Mutating a minibinder against a RusA family crossover junction endodeoxyribonuclease

Target sequence: MEIETIYGQVIAKANNYQAVPGKDGQKRIIKNDRIREYEKSFCLQCKKYRGRRISGRFKLFIRVWHGSIRFDLDNALKTILDCLQMVEAITNDSLCFEIHAEKRIDQRNPRVEFGLEEINEQKNIFSQNKAI

Starting binder sequence: MSEEERRKREERAKNRPKELIELFREVLGISEEEANEFYDWLYENFPPLAAALRVQYLGDDATEEDKKAAKELVKELGKKFRKWKKEKEKQ

The predicted pose of the binder on its target:
Amino acid sequence: MEIETIYGQVIAKANNYQAVPGKDGQKRIIKNDRIREYEKSFCLQCKKYRGRRISGRFKLFIRVWHGSIRFDLDNALKTILDCLQMVEAITNDSLCFEIHAEKRIDQRNPRVEFGLEEINEQKNIFSQNKAI
Amino acid sequence: MSEEERRKREERAKNRPKELIELFREVLGISEEEANEFYDWLYENFPPLAAALRVQYLGDDATEEDKKAAKELVKELGKKFRKWKKEKEKQ
Repeated sequence: MEIETIYGQVIAKANNYQAVPGKDGQKRIIKNDRIREYEKSFCLQCKKYRGRRISGRFKLFIRVWHGSIRFDLDNALKTILDCLQMVEAITNDSLCFEIHAEKRIDQRNPRVEFGLEEINEQKNIFSQNKAI
Repeated sequence: MSEEERRKREERAKNRPKELIELFREVLGISEEEANEFYDWLYENFPPLAAALRVQYLGDDATEEDKKAAKELVKELGKKFRKWKKEKEKQ
């Protein structure tokens, strides 16, 4: 199984919003849309899995190196699956049947390391029966 | 500026790759001082794209096509940087 690394802090949709001071001194929530920047970064970096168009059921093996413990592992997984579909590594993220995921911290070099493995549904073409 | 933000900025300045700074000077036609400012601005405002640039230009597996794409991204981001500086000067 090939392992690919995408450098940069994974951005989730929950990280697209921040509170800023308003004109009247009240906090307001704005969308900073950093997920699109991450998606562009992913698309620029992805080479090993780009265009493979895995169309069967698959497993995702992933280690997410967050820049801070505050970032959640589960939110990052959705972003990565969306990115994999965008670069045509997979045809549809709904075919992800298994995820093996780890969260690690690296403030200096946030990144993700991942691999994909297609699930082979037919492990034995011939089943042994007690037939005559 | 918070102490955390000051510390991060200082660490980035110490770790600016000379090859990337030279790329910015060449592509944007700017001084080393302005290229350092562009680097810092880039990491503060577009961190995922800064990471992509580093890999595309300096990565062990960087191809000539990757380096060409990095130059185009520098041009695009350079336009945003110049607009940002002009707006800052009006304040």

No experiment stands behind the structures or binding outcomes here; all are predictions.

Step 1. Is p.Ala51Thr worth synthesizing if the goal is tighter predicted binding? Result: likely yes; predicted binding improves greatly, and this variant becomes the reference, the best design so far and the basis for further mutation. Alanine and threonine, in binder helix 4, both pack against the target's strand residue Tyr7. The larger threonine may fit the ring better, but the contacts do not explain so large a gain: binder Leu49 even loses target Ser41, and binder Ala52 loses Leu44 and Gln45.

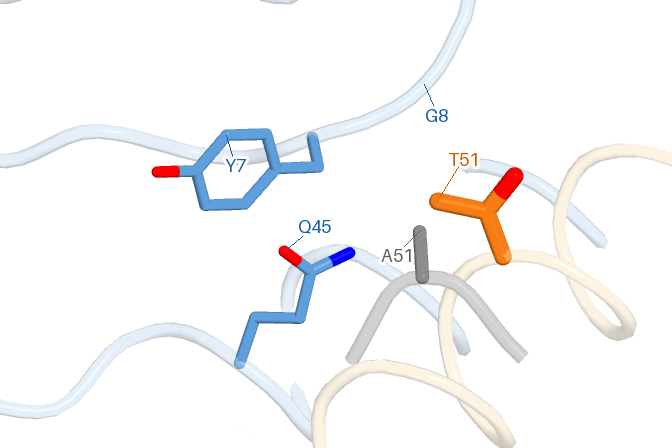
p.Ala51Thr near target Tyr7, Gly8 and Gln45, with the old side chain gray, the new one orange and target residues blue. Dashes in these pictures mark polar contacts in a single prediction; the text goes by what most predictions agree on, which may be fewer bonds.

Step 2. Is p.Asp66Glu an upgrade over the reference? Result: no, it is a large predicted downgrade. Asp66, in binder helix 5, forms a salt bridge with Lys47 in a target loop. Glutamate keeps the charge, yet the variant has no reliable placement on the target. Its extra methylene may misalign the pair.

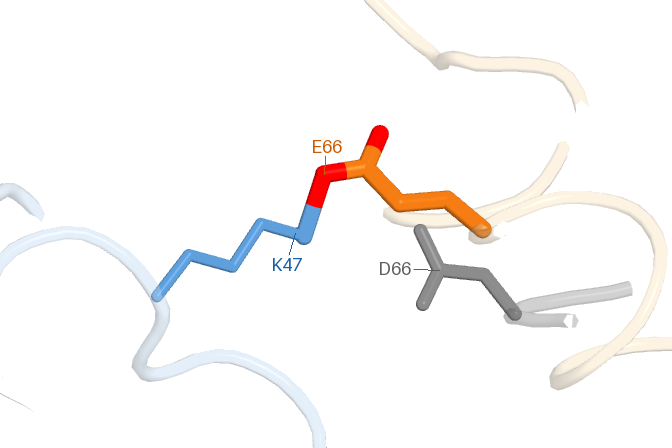
p.Asp66Glu beside target Lys47.

Step 3. What happens to binding with p.Thr51Gly and p.Arg54Ala together? Result: it is predicted to fall steeply. Glycine removes the side chain that meets target Tyr7 and may loosen helix 4, while binder Arg54 has no stable target contact to lose. The complex becomes uncertain, and neither mutation can be blamed separately.

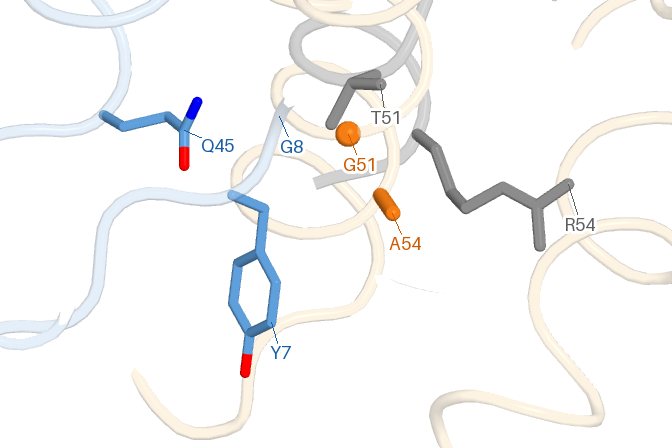
p.Thr51Gly and p.Arg54Ala with target Tyr7, Gly8 and Gln45.

Step 4. Does combining p.Leu49Ile and p.Asp61Tyr cost any binding? Result: yes, a great deal is predicted to be lost. In the reference, Leu49 of helix 4 rests against Glu37 and Lys40 on the target's helix, and the backbone of binder loop residue Asp61 hydrogen-bonds to target Lys47. No convincing complex emerges; altered branching at 49 or a bulky ring at 61 could be responsible.

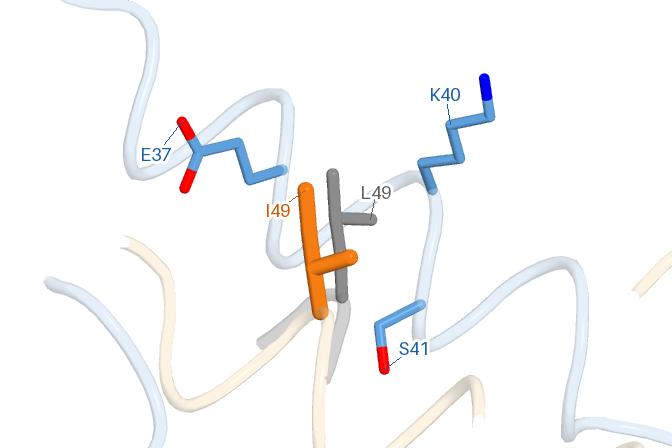
p.Leu49Ile, laid onto the earlier pose, near target Glu37, Lys40 and Ser41.

Step 5. Is p.Leu49Phe worth making for tighter predicted binding? Result: no, it is expected to bind far worse. Leucine can lie along the carbon stems of target Glu37 and Lys40. Phenylalanine is also hydrophobic, but its rigid ring may not fit there, and the binder's position becomes uncertain.

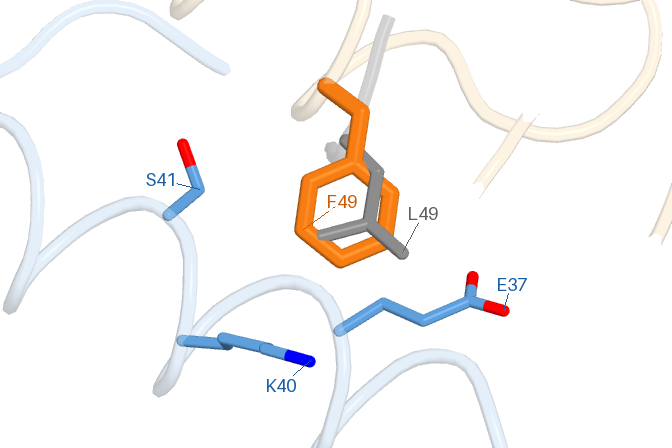
p.Leu49Phe near target Glu37, Lys40 and Ser41.

Step 6. Does the pair p.Pro47Met and p.Gln56Asn upgrade the reference? Result: no, it is predicted to be a sideways move and is not kept. Methionine, like proline, only grazes target Arg34. Asparagine preserves glutamine's hydrogen bond to the backbone of target Leu44 but loses its packing there. Meanwhile, binder Leu49 regains Ser41 and binder Ala52 regains Leu44, so the changes may cancel.

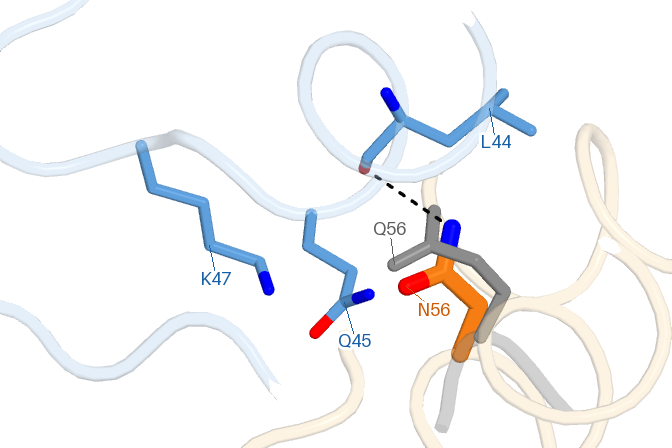
p.Gln56Asn near target Leu44, Gln45 and Lys47.

Step 7. What happens to binding in the p.Leu49Val variant? Result: it is expected to drop sharply, with no dependable binding arrangement. Valine is shorter and branches next to the backbone, so it may fail to reach target Glu37 and Lys40. Hydrophobicity alone seems insufficient here.

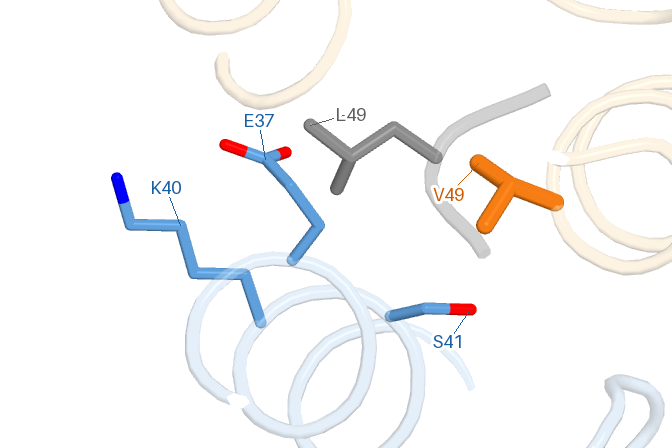
p.Leu49Val near target Glu37, Lys40 and Ser41.

Step 8. Does p.Val55Ile cost anything in binding? Result: yes, the predicted loss is large. Val55, in binder helix 4, packs against target Tyr7 and Gln45. Isoleucine adds just one carbon, yet the variant cannot be placed with confidence, suggesting little spare room.

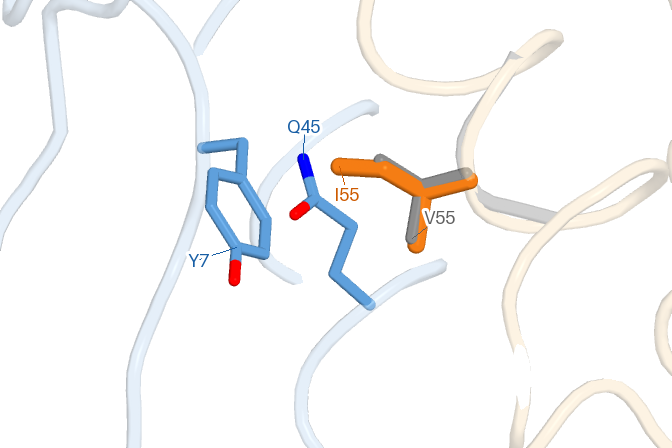
p.Val55Ile, laid onto the earlier pose, near target Tyr7 and Gln45.

Step 9. Is p.Ala52Leu worth synthesizing? Result: no, it is predicted to bind much more weakly. The methyl group of Ala52, in helix 4, sits against target Ser41. No credible complex forms with leucine, whose bulk may hold the two helices apart.

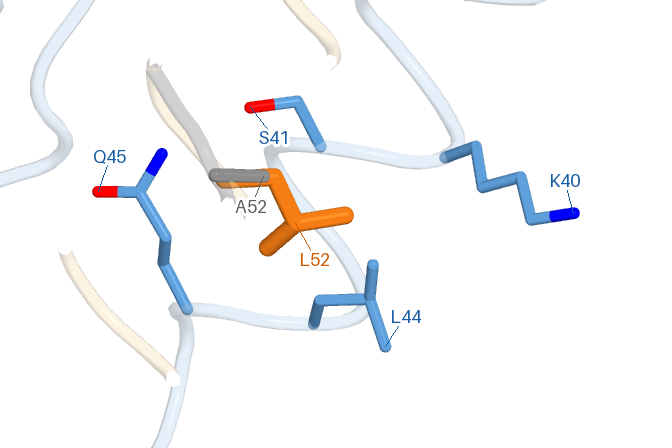
p.Ala52Leu, laid onto the earlier pose, near target Lys40, Ser41, Leu44 and Gln45.

Step 10. Is p.Asp66Trp an upgrade for binding? Result: no, the predicted downgrade is severe. Tryptophan is large and uncharged and cannot form the salt bridge to target Lys47. The placement is again unreliable, which together with step 2 suggests that both charge and length matter.

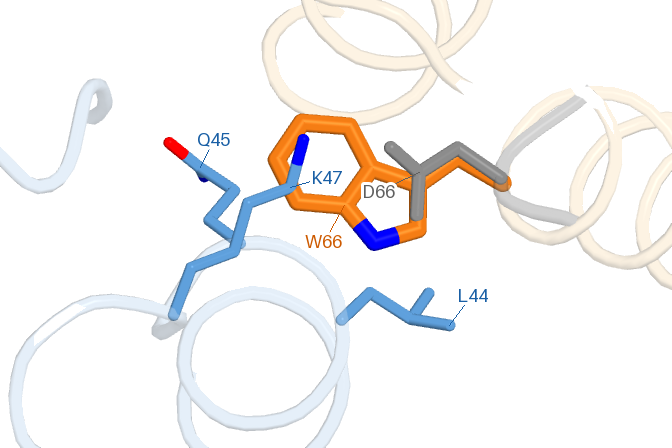
p.Asp66Trp, laid onto the earlier pose, near target Leu44, Gln45 and Lys47.

Step 11. What happens to binding with p.Trp41Phe? Result: it is predicted to go up, and this variant becomes the reference. Neither aromatic side chain, in binder helix 3, keeps a steady hold on the target, so contacts do not explain the gain. The smaller ring might settle the binder's own fold.

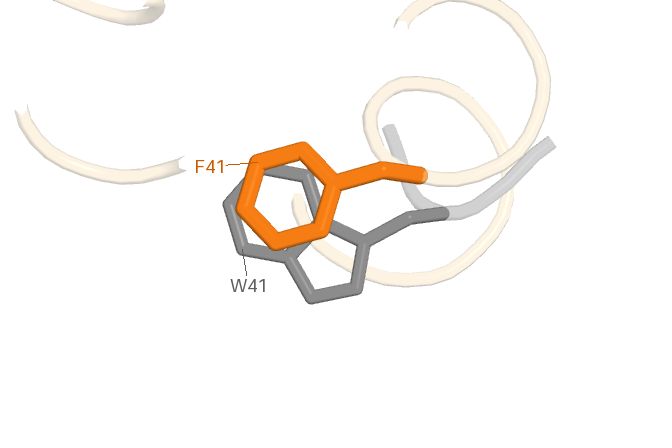
p.Trp41Phe, with no target residue close enough to draw.

Step 12. Does p.Leu49Met cost any binding? Result: yes, predicted binding weakens. Flexible methionine keeps leucine's contacts with target Glu37 and Lys40 and adds Ser41, but binder Gln56 loses its hydrogen bond to the target's Leu44 backbone. Methionine may adapt better than phenylalanine or valine while still seating the helix less well than leucine.

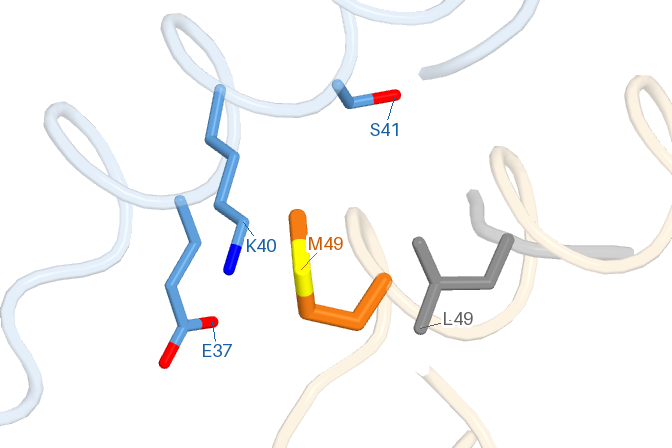
p.Leu49Met near target Glu37, Lys40 and Ser41.

Step 13. Is p.Asn45Asp worth making if the aim is tighter predicted binding? Result: probably not; computed binding looks unchanged, and the reference stays. Asn45, in binder helix 3, only brushes target Arg34 and Glu37. Aspartate hydrogen-bonds to Arg34 through its own backbone rather than forming a salt bridge, which may be why the added charge brings no clear benefit.

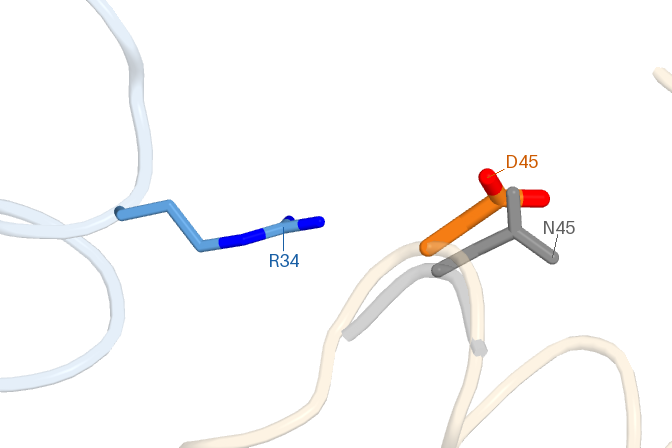
p.Asn45Asp beside target Arg34.

Step 14. Is p.Val55Gly an upgrade over the reference? Result: no, it is a predicted downgrade. Valine's packing on target Tyr7 and Gln45 gives way to faint contact with Tyr7 and Asn109, and the binder shifts. Its Thr51 leaves Tyr7 to pack on target Gln9 and hydrogen-bond to that residue's backbone. Binder Pro48 gains Ile11 but loses its backbone hydrogen bond to Ser41, and binder Leu49 loses Lys40. Valine thus seems to hold the helix in register.

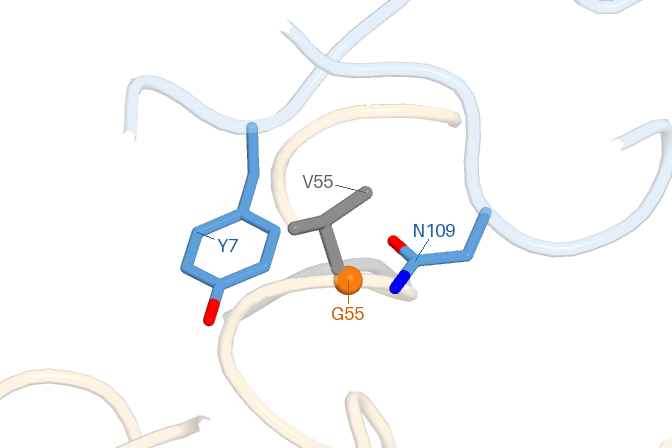
p.Val55Gly near target Tyr7 and Asn109, with the old binder laid onto the new pose.

Step 15. What happens to binding in the p.Ala52Asn variant? Result: modelled binding declines steeply, and the complex is poorly defined. A polar side chain does no better than leucine at replacing alanine against target Ser41, pointing to size as the probable problem.

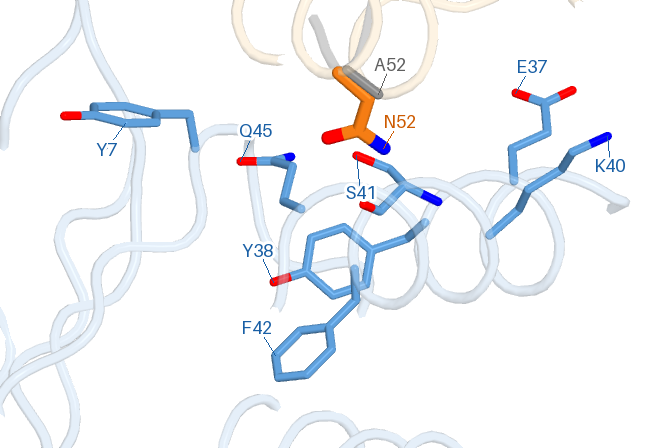
p.Ala52Asn, laid onto the earlier pose, amid target residues including Tyr38, Ser41 and Gln45.

Step 16. Do p.Ala52Arg and p.Asp66Asn together cost any binding? Result: yes, the expected loss is heavy, with no trustworthy pose. Arginine puts a long, charged chain where alanine meets target Ser41, and asparagine removes the charge that pairs with target Lys47. Either could suffice, and this step cannot separate them.

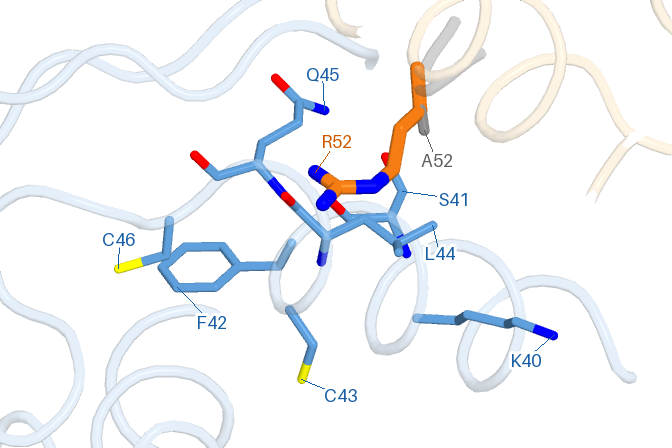
p.Ala52Arg, laid onto the earlier pose, amid target residues including Lys40, Ser41, Leu44 and Gln45.

Step 17. Is the variant with p.Pro48Ala and p.Gln56Leu worth synthesizing? Result: likely yes; predicted binding improves, and it becomes the reference. Ala48 keeps proline's packing on target Glu37 and its backbone hydrogen bond to Ser41, but loses Tyr38. Leu56 gives up glutamine's hydrogen bond while still packing on target Leu44, and binder Leu49 regains Ser41. Pairing two leucines may be favorable, though neither mutation is tested alone.

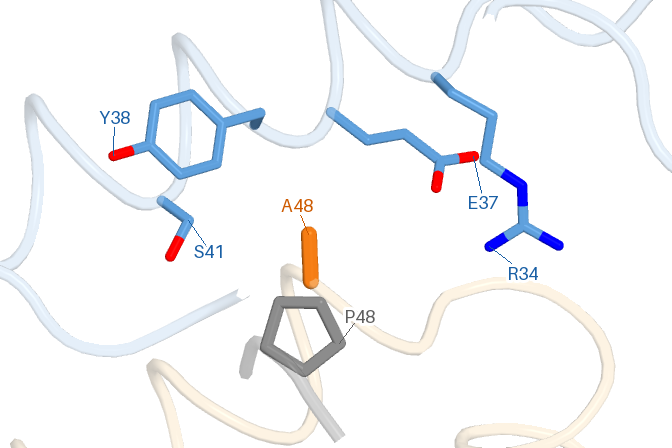
p.Pro48Ala near target Arg34, Glu37, Tyr38 and Ser41.

Step 18. Are p.Leu49Asp and p.Thr51Ala together an upgrade? Result: no, they are a major predicted downgrade and leave the pose in doubt. Aspartate puts a short, charged group where leucine packs on target Lys40 and Ser41, while alanine undoes step 1 at target Tyr7. Both plausibly contribute, in unknown shares.

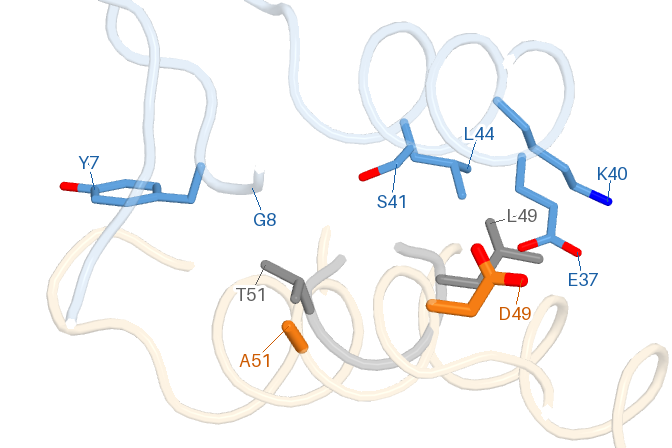
p.Leu49Asp and p.Thr51Ala, laid onto the earlier pose, near target residues including Tyr7, Glu37, Lys40 and Ser41.

Step 19. What happens to binding with p.Glu44Thr and p.Thr63Glu? Result: it is expected to go down sharply, with no reliable complex. Glu44, in binder helix 3, only skims target Arg34, and binder loop residue Thr63 only skims target Lys47. Such faint contacts do not explain the loss; either mutation might disturb the binder's local shape.

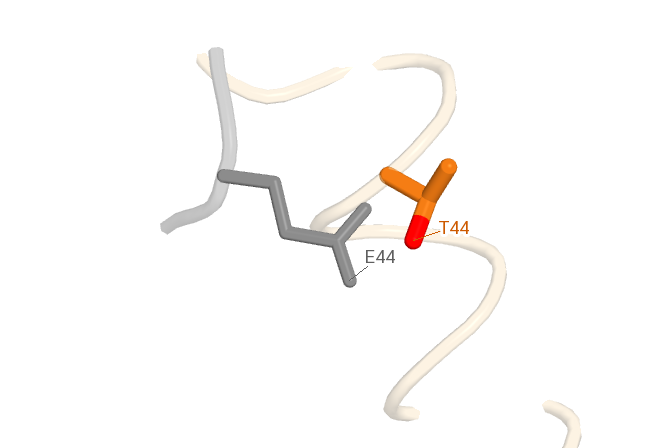
p.Glu44Thr, laid onto the earlier pose, with no target residue close enough to draw.

The best design is the step 17 reference, carrying p.Trp41Phe, p.Pro48Ala, p.Ala51Thr and p.Gln56Leu. It has a confidently modelled interface and is predicted to bind far better than the starting binder.

Final binder sequence: MSEEERRKREERAKNRPKELIELFREVLGISEEEANEFYDFLYENFPALATALRVLYLGDDATEEDKKAAKELVKELGKKFRKWKKEKEKQ

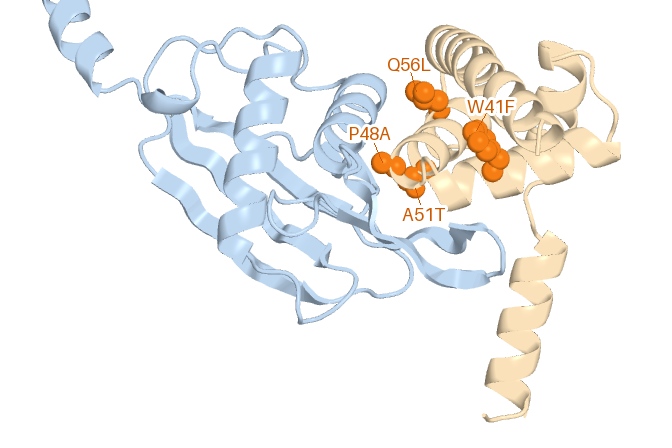
The final complex, with the target pale blue, the binder pale orange and side chains that differ from the start as orange spheres.

For this target, the predictions favor a binder whose helix 4 fits closely against the target's helix and neighboring Tyr7. They favor threonine at binder position 51 against Tyr7, valine at 55 against Tyr7 and Gln45, tiny alanine at 52 against Ser41, and leucine at 49 against Lys40 and Ser41. Binder Ala48, with its backbone bond to Ser41, and Leu56, against target Leu44, are supported as a pair. Away from the interface, phenylalanine is preferred to tryptophan at binder position 41.

Around this core, the predictions favor keeping binder Asp66 paired with target Lys47. The final model also has binder Glu76 salt-bridged to Lys40, the Asp61 backbone bonded to Lys47, and Phe46, Pro47 and Leu73 packed on Glu37, Arg34 and Leu44 respectively, though no step isolates their importance. The changes to avoid are enlarging Ala52, enlarging Val55 or stripping its side chain, and replacing Leu49 or Asp66, even with close chemical relatives.